# Minibinder variants against a DUF1194 domain-containing protein from Ruegeria

Target sequence: MKATLVLVLLMWTAPIGAARACELALAFALDVSGSVDEAEHQLQRDGVAAALLDPDVVTAISAQPGGVALMVYEWSDSRQQTQISAWRLVKGVAGLKSIAAEVLAAPRSATGGTGIGPAVAFGALMFDYGPDCRRRVIDVSGDGKHNNGFRPHVAREMQVMQGVTVNALVIEGAEPEVLAYYVEHVISGQGAFVEIAAGYEDYAAALRRKLLREIPMAVADR

Starting minibinder: MRRVLERLDEDGDEDVVTYPNPEPGFYEALDARLERYLAERGETAAELTDEEITERMEEALRQ

Predicted structure:
Amino acid sequence: MKATLVLVLLMWTAPIGAARACELALAFALDVSGSVDEAEHQLQRDGVAAALLDPDVVTAISAQPGGVALMVYEWSDSRQQTQISAWRLVKGVAGLKSIAAEVLAAPRSATGGTGIGPAVAFGALMFDYGPDCRRRVIDVSGDGKHNNGFRPHVAREMQVMQGVTVNALVIEGAEPEVLAYYVEHVISGQGAFVEIAAGYEDYAAALRRKLLREIPMAVADR
Amino acid sequence: MRRVLERLDEDGDEDVVTYPNPEPGFYEALDARLERYLAERGETAAELTDEEITERMEEALRQ
Repeated sequence: MKATLVLVLLMWTAPIGAARACELALAFALDVSGSVDEAEHQLQRDGVAAALLDPDVVTAISAQPGGVALMVYEWSDSRQQTQISAWRLVKGVAGLKSIAAEVLAAPRSATGGTGIGPAVAFGALMFDYGPDCRRRVIDVSGDGKHNNGFRPHVAREMQVMQGVTVNALVIEGAEPEVLAYYVEHVISGQGAFVEIAAGYEDYAAALRRKLLREIPMAVADR
Repeated sequence: MRRVLERLDEDGDEDVVTYPNPEPGFYEALDARLERYLAERGETAAELTDEEITERMEEALRQ
């Protein structure tokens, strides 16, 4: 009598999207409205690249089960939203270098009004063009109040915003009302928060802090 | 535009999966889509509350 050892292979049953699930899809929404001059625009681009390549950020991203999906777009007028980096699912520094290079190389897409509502809604729709991740987060960077197109409240109440968190990076250099505006009208979803940059020179450091809050290192629960 | 699908990085590492962008012009700006939808109904955004605008946007997106 021979004992037949039957190895039961764990069958991966992949419901639509489950086999490709990642921890986080993160859309960066960069303000290129008319208040953002050429030097400030460059500081934003350099800041995104620096934050993505920060050793602690690289470590946090590399620790995420299934990776992190990243997409970058610029926004201005209500009709001006432009991807400058495609959705990329990354698991380490090689992918982050690729995104950083793409962001640094892209020409500035627009200059115009401050259409925050359409900017947020665009980011929400763009999740359909990327991987199906456990968390969906839009990071809006901005230095001014909404003045063009449908208001942020409209975007916040849209069905595509279900399960989406909107966090913000507010660049100071304007009155305190810009921060209060973002807190009251722009951020949304569970655990939403605002990070503050003390001007564009502080953008890279502020974005680093924001990312480390959004992408916590995995810690054994004890 | 760098819309070429890149499967591999510099040394053939599979750390990166790229999802192709839609073609340029694939996406109609939401504000333009809303304005067209309202015009077809003889409406303008100025006549509507934010809640009503949200409802019209949802209808427009279902087309």

Every structure and binding effect described here was predicted by computation, not measured.

## V17I

The first variant, V17I, was superior to the starting design by the score. The binder's Val17 sat in a loop, making a backbone-to-backbone hydrogen bond with the target's Leu89, a strand residue. Ile17 kept that bond and also packed against Leu89, while binder Phe26 picked up target Met126. Isoleucine is β-branched like valine but a carbon larger, so it probably added hydrophobic contact without disturbing the backbone pairing. This variant became the parent sequence, the best so far and the basis for further changes.

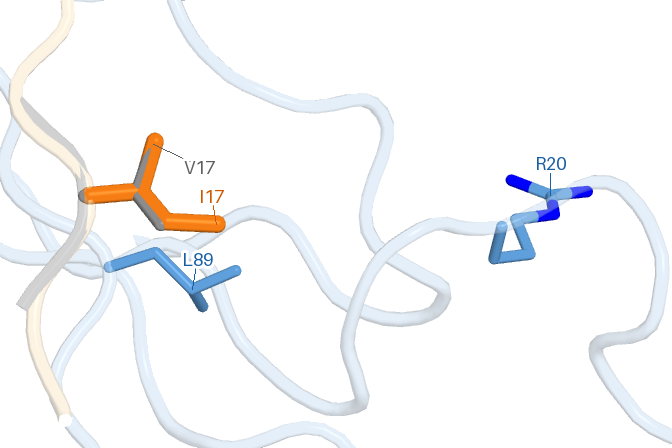
V17I near target Arg20 and Leu89, with the old side chain in gray, the new one in orange and target residues in blue. Each close-up shows one of several predicted models, with close polar atoms joined by dashes; only those that persist from model to model count as bonds in the text.

## Y19M and I53M

Predicted affinity fell sharply with Y19M and I53M together. Binder Tyr19, in the same loop, had lain against the target's Trp87, Gly130 and Pro131 and paired its backbone with Trp87. Met19 touched the same residues but lost the hydrogen bond. In the binder's third helix, Met53 contacted target Val154 just as Ile53 had. A flexible methionine may anchor the loop less well than a flat ring, though either change could have been responsible.

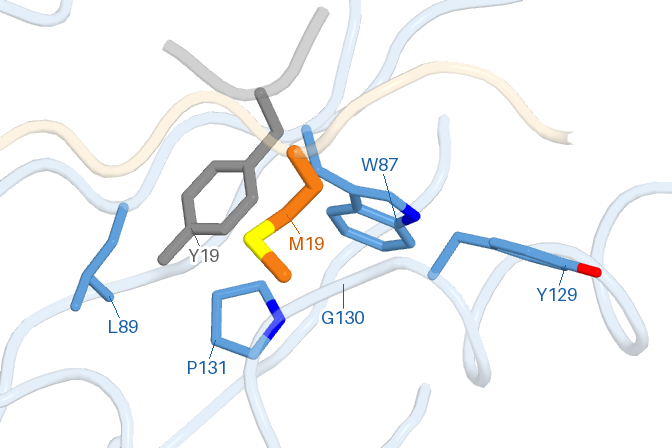
Y19M beside target Trp87, Leu89, Tyr129, Gly130 and Pro131.

## I17Q and L30F

Combining I17Q with L30F was computed to be unfavorable. Gln17 preserved the backbone bond to target Leu89 but gave up the packing, as might be expected of a polar replacement. In the binder's second helix, Leu30 had nestled against target Ala121, Leu125 and Phe150, and Phe30 reached Met158 as well. That extra contact did not rescue the pair, and the effect of Phe30 alone remained unknown.

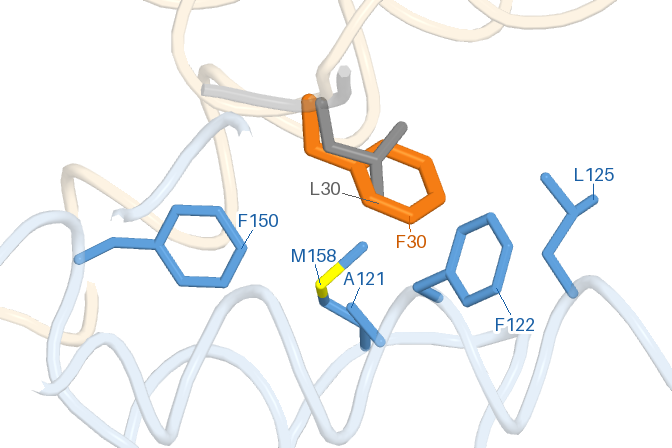
L30F among target Ala121, Phe122, Leu125, Phe150 and Met158.

## E51I

E51I left predicted affinity about level, so the parent sequence was kept. Glu51, in the binder's third helix, had only grazed target His153, and Ile51 made no consistent contact. The pose shifted, with binder Pro24 taking over from Phe26 against target Met126 and Tyr129. Position 51 seemed too peripheral for a hydrophobic side chain to help.

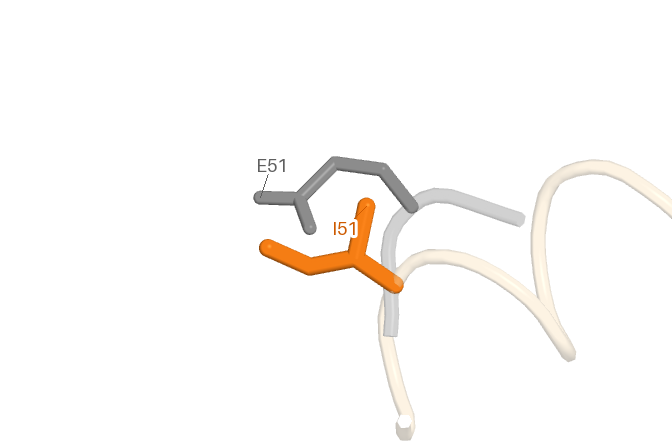
E51I, with the old binder overlaid on the new pose and no target residue near enough to draw.

## N21D and D50Y

The variant carrying N21D and D50Y was roughly equal to the parent sequence by the score. Binder loop residue 21 only brushed target Gln83 and Ala86, whether it was Asn or Asp. Binder Asp50, in the third helix, had formed a salt bridge with target Arg151 and touched His153 and Val154. In a shifted pose, Tyr50 instead hydrogen-bonded to target Asn148 and the backbone of Gly149. The new bonds may have offset the lost salt bridge, but neither change was carried forward.

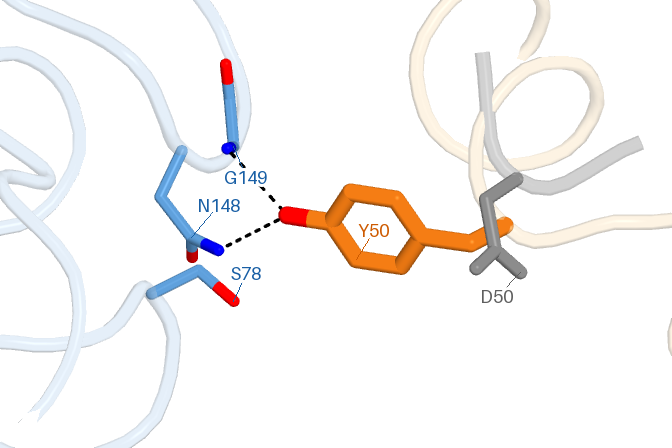
D50Y near target Ser78, Asn148 and Gly149, with the old binder overlaid on the new pose.

## E51Q

E51Q was computed to be essentially neutral and was not kept. Replacing the acid with its amide removed the binder's faint contact between position 51 and target His153. Together with the isoleucine result, this suggested that the charge here mattered little.

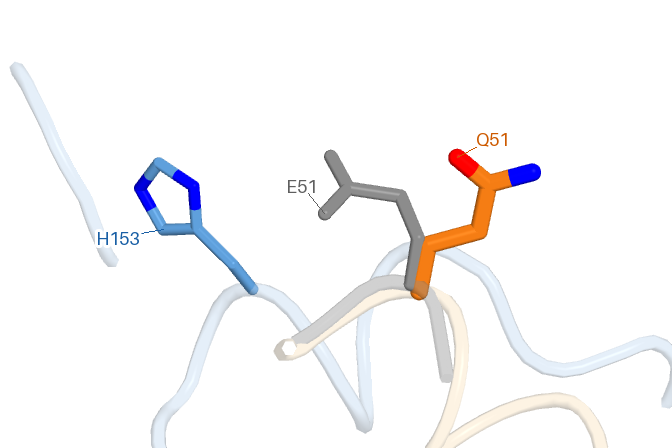
E51Q beside target His153.

## T54D

With T54D, predicted affinity fell a long way. Binder Thr54, in the third helix, had rested on target Glu157. Asp54 made a salt bridge with target Arg151, hydrogen-bonded to its backbone and to His153, and touched Val154. Meanwhile, binder Leu30 and Asp31 both lost their packing on target Phe150. The new polar contacts may have come at the expense of that packing, and partly burying a carboxylate also costs it its surrounding water.

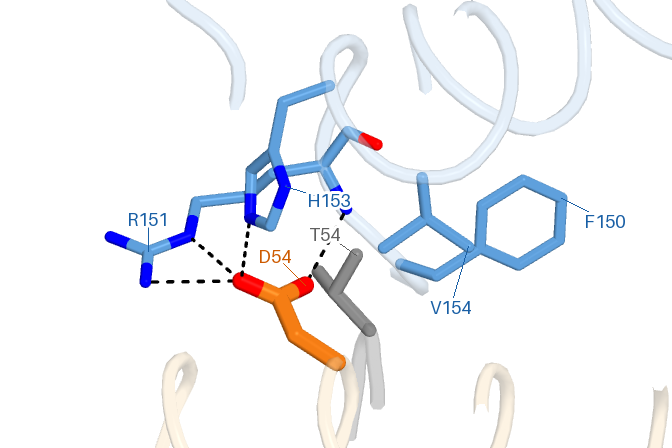
T54D with target Phe150, Arg151, His153 and Val154, the old binder overlaid on the new pose.

## E58L

E58L was markedly inferior by the score. Glu58, late in the binder's third helix, had lain against target Gln159 and hydrogen-bonded to its backbone. A leucine side chain cannot make such a bond, which may explain the loss. The variant could not be placed reliably on the target, so its contacts offered no confirmation.

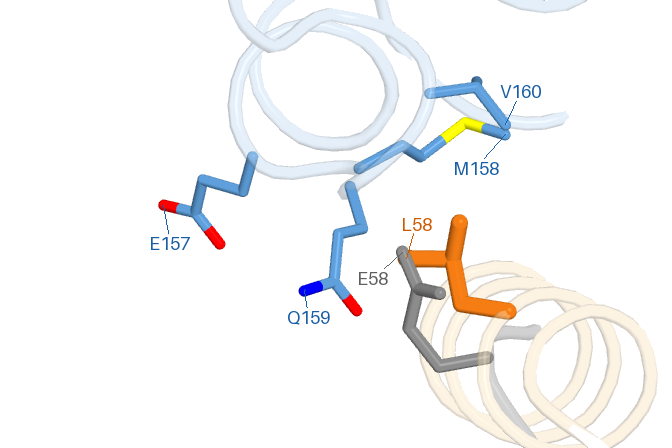
E58L near target Glu157, Met158, Gln159 and Val160.

## L8S and L34K

The pairing of L8S and L34K was computed to be strongly unfavorable, and its binding pose was uncertain. Leu8, in the binder's first helix, had made no lasting target contact, and Leu34, in the second, had barely reached target Phe150. Such sparse contacts did not explain the result. Exchanging leucines for polar residues may have weakened the binder's own fold.

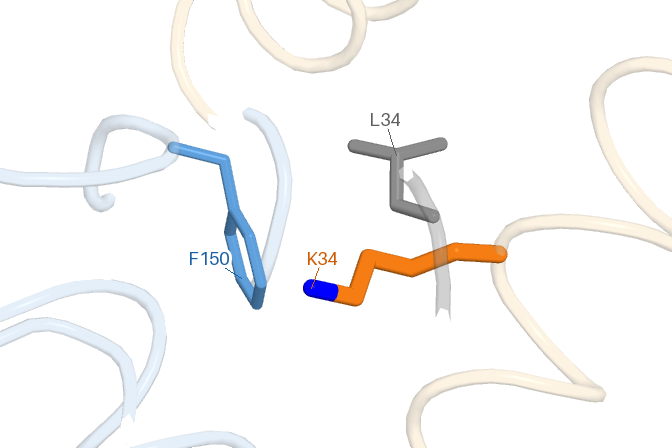
L34K beside target Phe150.

## Y27L

Predicted affinity hardly moved with Y27L, and the parent sequence stayed. The binder's loop residue Tyr27 had hydrogen-bonded to target Gln81 and packed against Phe122, whereas Leu27 leaned on target Arg79. As the pose shifted, binder Pro24 replaced Phe26 against target Met126 and Tyr129. The loop apparently had another, comparable way to cover this surface.

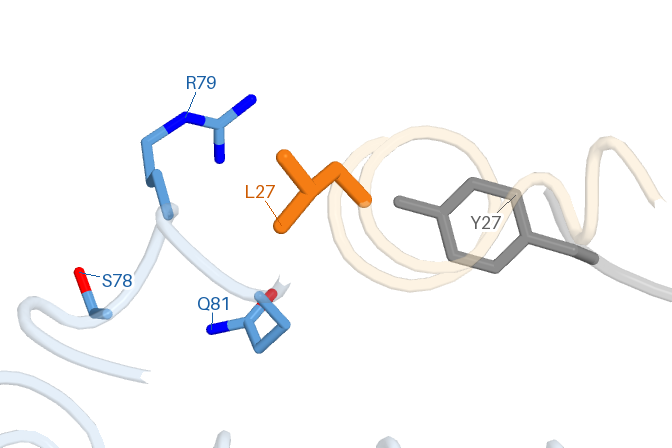
Y27L near target Ser78, Arg79 and Gln81, with the old binder overlaid on the new pose.

## E10Q and F26W

E10Q with F26W was inferior to the parent sequence by the score. Glu10, in the binder's first helix, had scarcely touched target Lys97, and Gln10 made no stable contact. Binder Phe26 had covered target Met126 and Tyr129, but the bulkier Trp26 settled against Ala121, Phe122 and Leu125 and hydrogen-bonded to Gln81. In the altered pose, binder Tyr27 left target Phe122 and binder Leu30 left Ala121. Tryptophan may have displaced its neighbors, although its effect was not isolated.

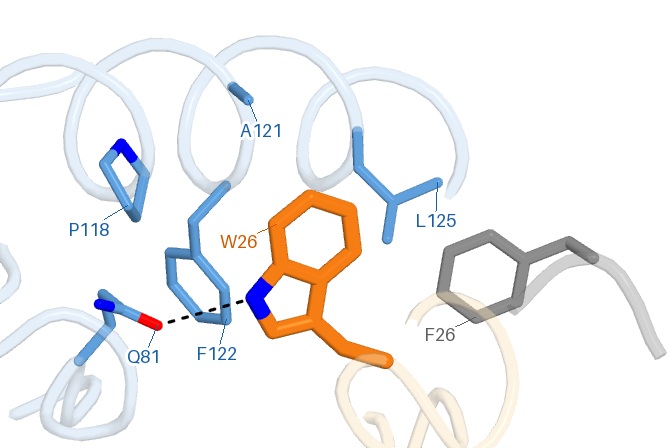
F26W among target Gln81, Pro118, Ala121, Phe122 and Leu125, with the old binder overlaid on the new pose.

## L61A

L61A brought a large fall in predicted affinity. Leu61, near the binder's C-terminus, had made only marginal contact with target Met158, and Ala61 made none that persisted. So small a difference did not account for the outcome. The leucine may have supported the third helix or shielded nearby hydrophobic packing.

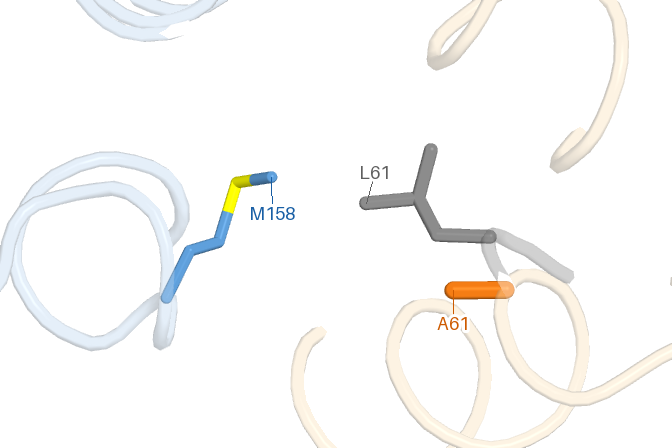
L61A beside target Met158.

## P22A and F26L

Changing the binder's loop with P22A and F26L was computed to be highly unfavorable. Pro22 had rested on target Tyr129. Ala22 kept that contact, added Met126 and made a backbone hydrogen bond to Gln83. Leu26 moved from phenylalanine's place at target Met126 and Tyr129 to Phe122 and Leu125. The pose shifted, and binder Tyr27 and Leu30 again lost target Phe122 and Ala121, respectively. Losing proline's rigidity, the aromatic ring or both could have unsettled the loop.

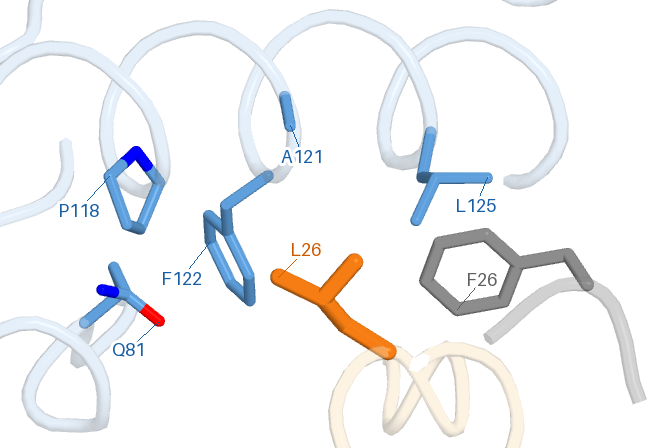
F26L among target Gln81, Pro118, Ala121, Phe122 and Leu125, with the old binder overlaid on the new pose.

## I17Q and E58S

I17Q combined with E58S was far inferior by the score. Binder Gln17 again kept its backbone bond to target Leu89 without packing against it. Binder Ser58 lost both the packing and the hydrogen bond that Glu58 had made with target Gln159. Serine is polar but was probably too short to reach, though the two changes could not be separated.

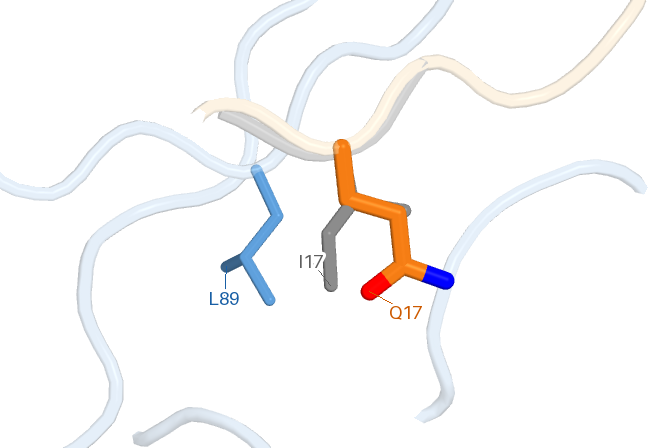
I17Q beside target Leu89.

## M57L and E58N

Predicted affinity rose with M57L and E58N, and this variant became the parent sequence. In the binder's third helix, Leu57 packed against target Phe150 and Met158 as Met57 had. Asn58 retained glutamate's contact with target Gln159, including the hydrogen bond to its backbone. Nearby, binder Thr54 gained a hydrogen bond to the backbone of target Val154 and packing on Met158, although both had also appeared in the unfavorable Y19M and I53M variant. Leucine's lower flexibility or the removal of a charge near target Glu157 may have helped, but neither change was tried alone.

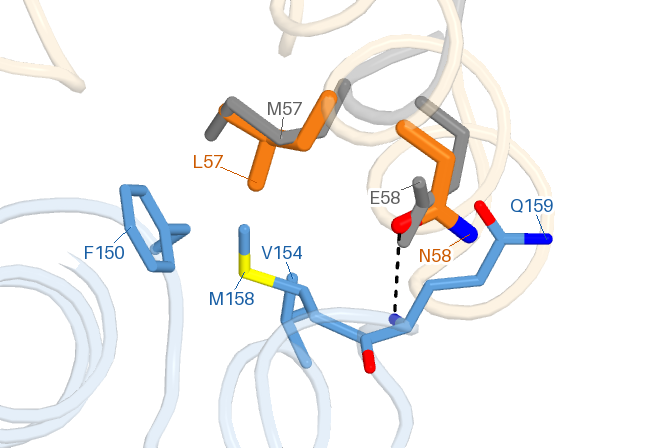
M57L and E58N with target Phe150, Val154, Met158 and Gln159.

## What the predictions favor

The best design carried V17I, M57L and E58N. It was far superior to the start by the score, and its interface was predicted with confidence.

Final minibinder: MRRVLERLDEDGDEDVITYPNPEPGFYEALDARLERYLAERGETAAELTDEEITERLNEALRQ

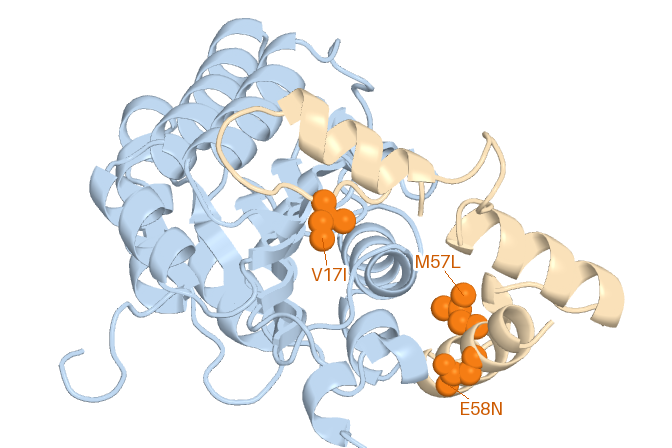
The final complex, with the target in pale blue, the binder in pale orange and side chains that differ from the start as orange spheres.

Along the target's Trp87 to Leu89, the predictions favor backbone pairing by binder residues 17 and 19, with hydrophobic Ile17 against Leu89 and aromatic Tyr19 against Trp87 and Pro131. They also favor hydrophobic cover for the target's helix from Ala121 to Tyr129, supplied by binder Pro22, Phe26, Tyr27 and Leu30. Binder Asp31 and Glu35 formed salt bridges with target Arg79, though neither was varied.

In the binder's third helix, the predictions favor a hydrophobic residue at 57 against target Phe150 and Met158, threonine over aspartate at 54, and a polar residue at 58 long enough to reach the backbone of target Gln159. Binder positions 21, 27, 50 and 51 tolerated the changes tried.

The predictions argue against leucine at binder position 58 and, less firmly because the changes came in pairs, against glutamine at 17, serine at 58 or replacing Phe26. They also favor keeping binder Leu61, and the pair Leu8 and Leu34, even though these made little or no target contact in the parent sequence.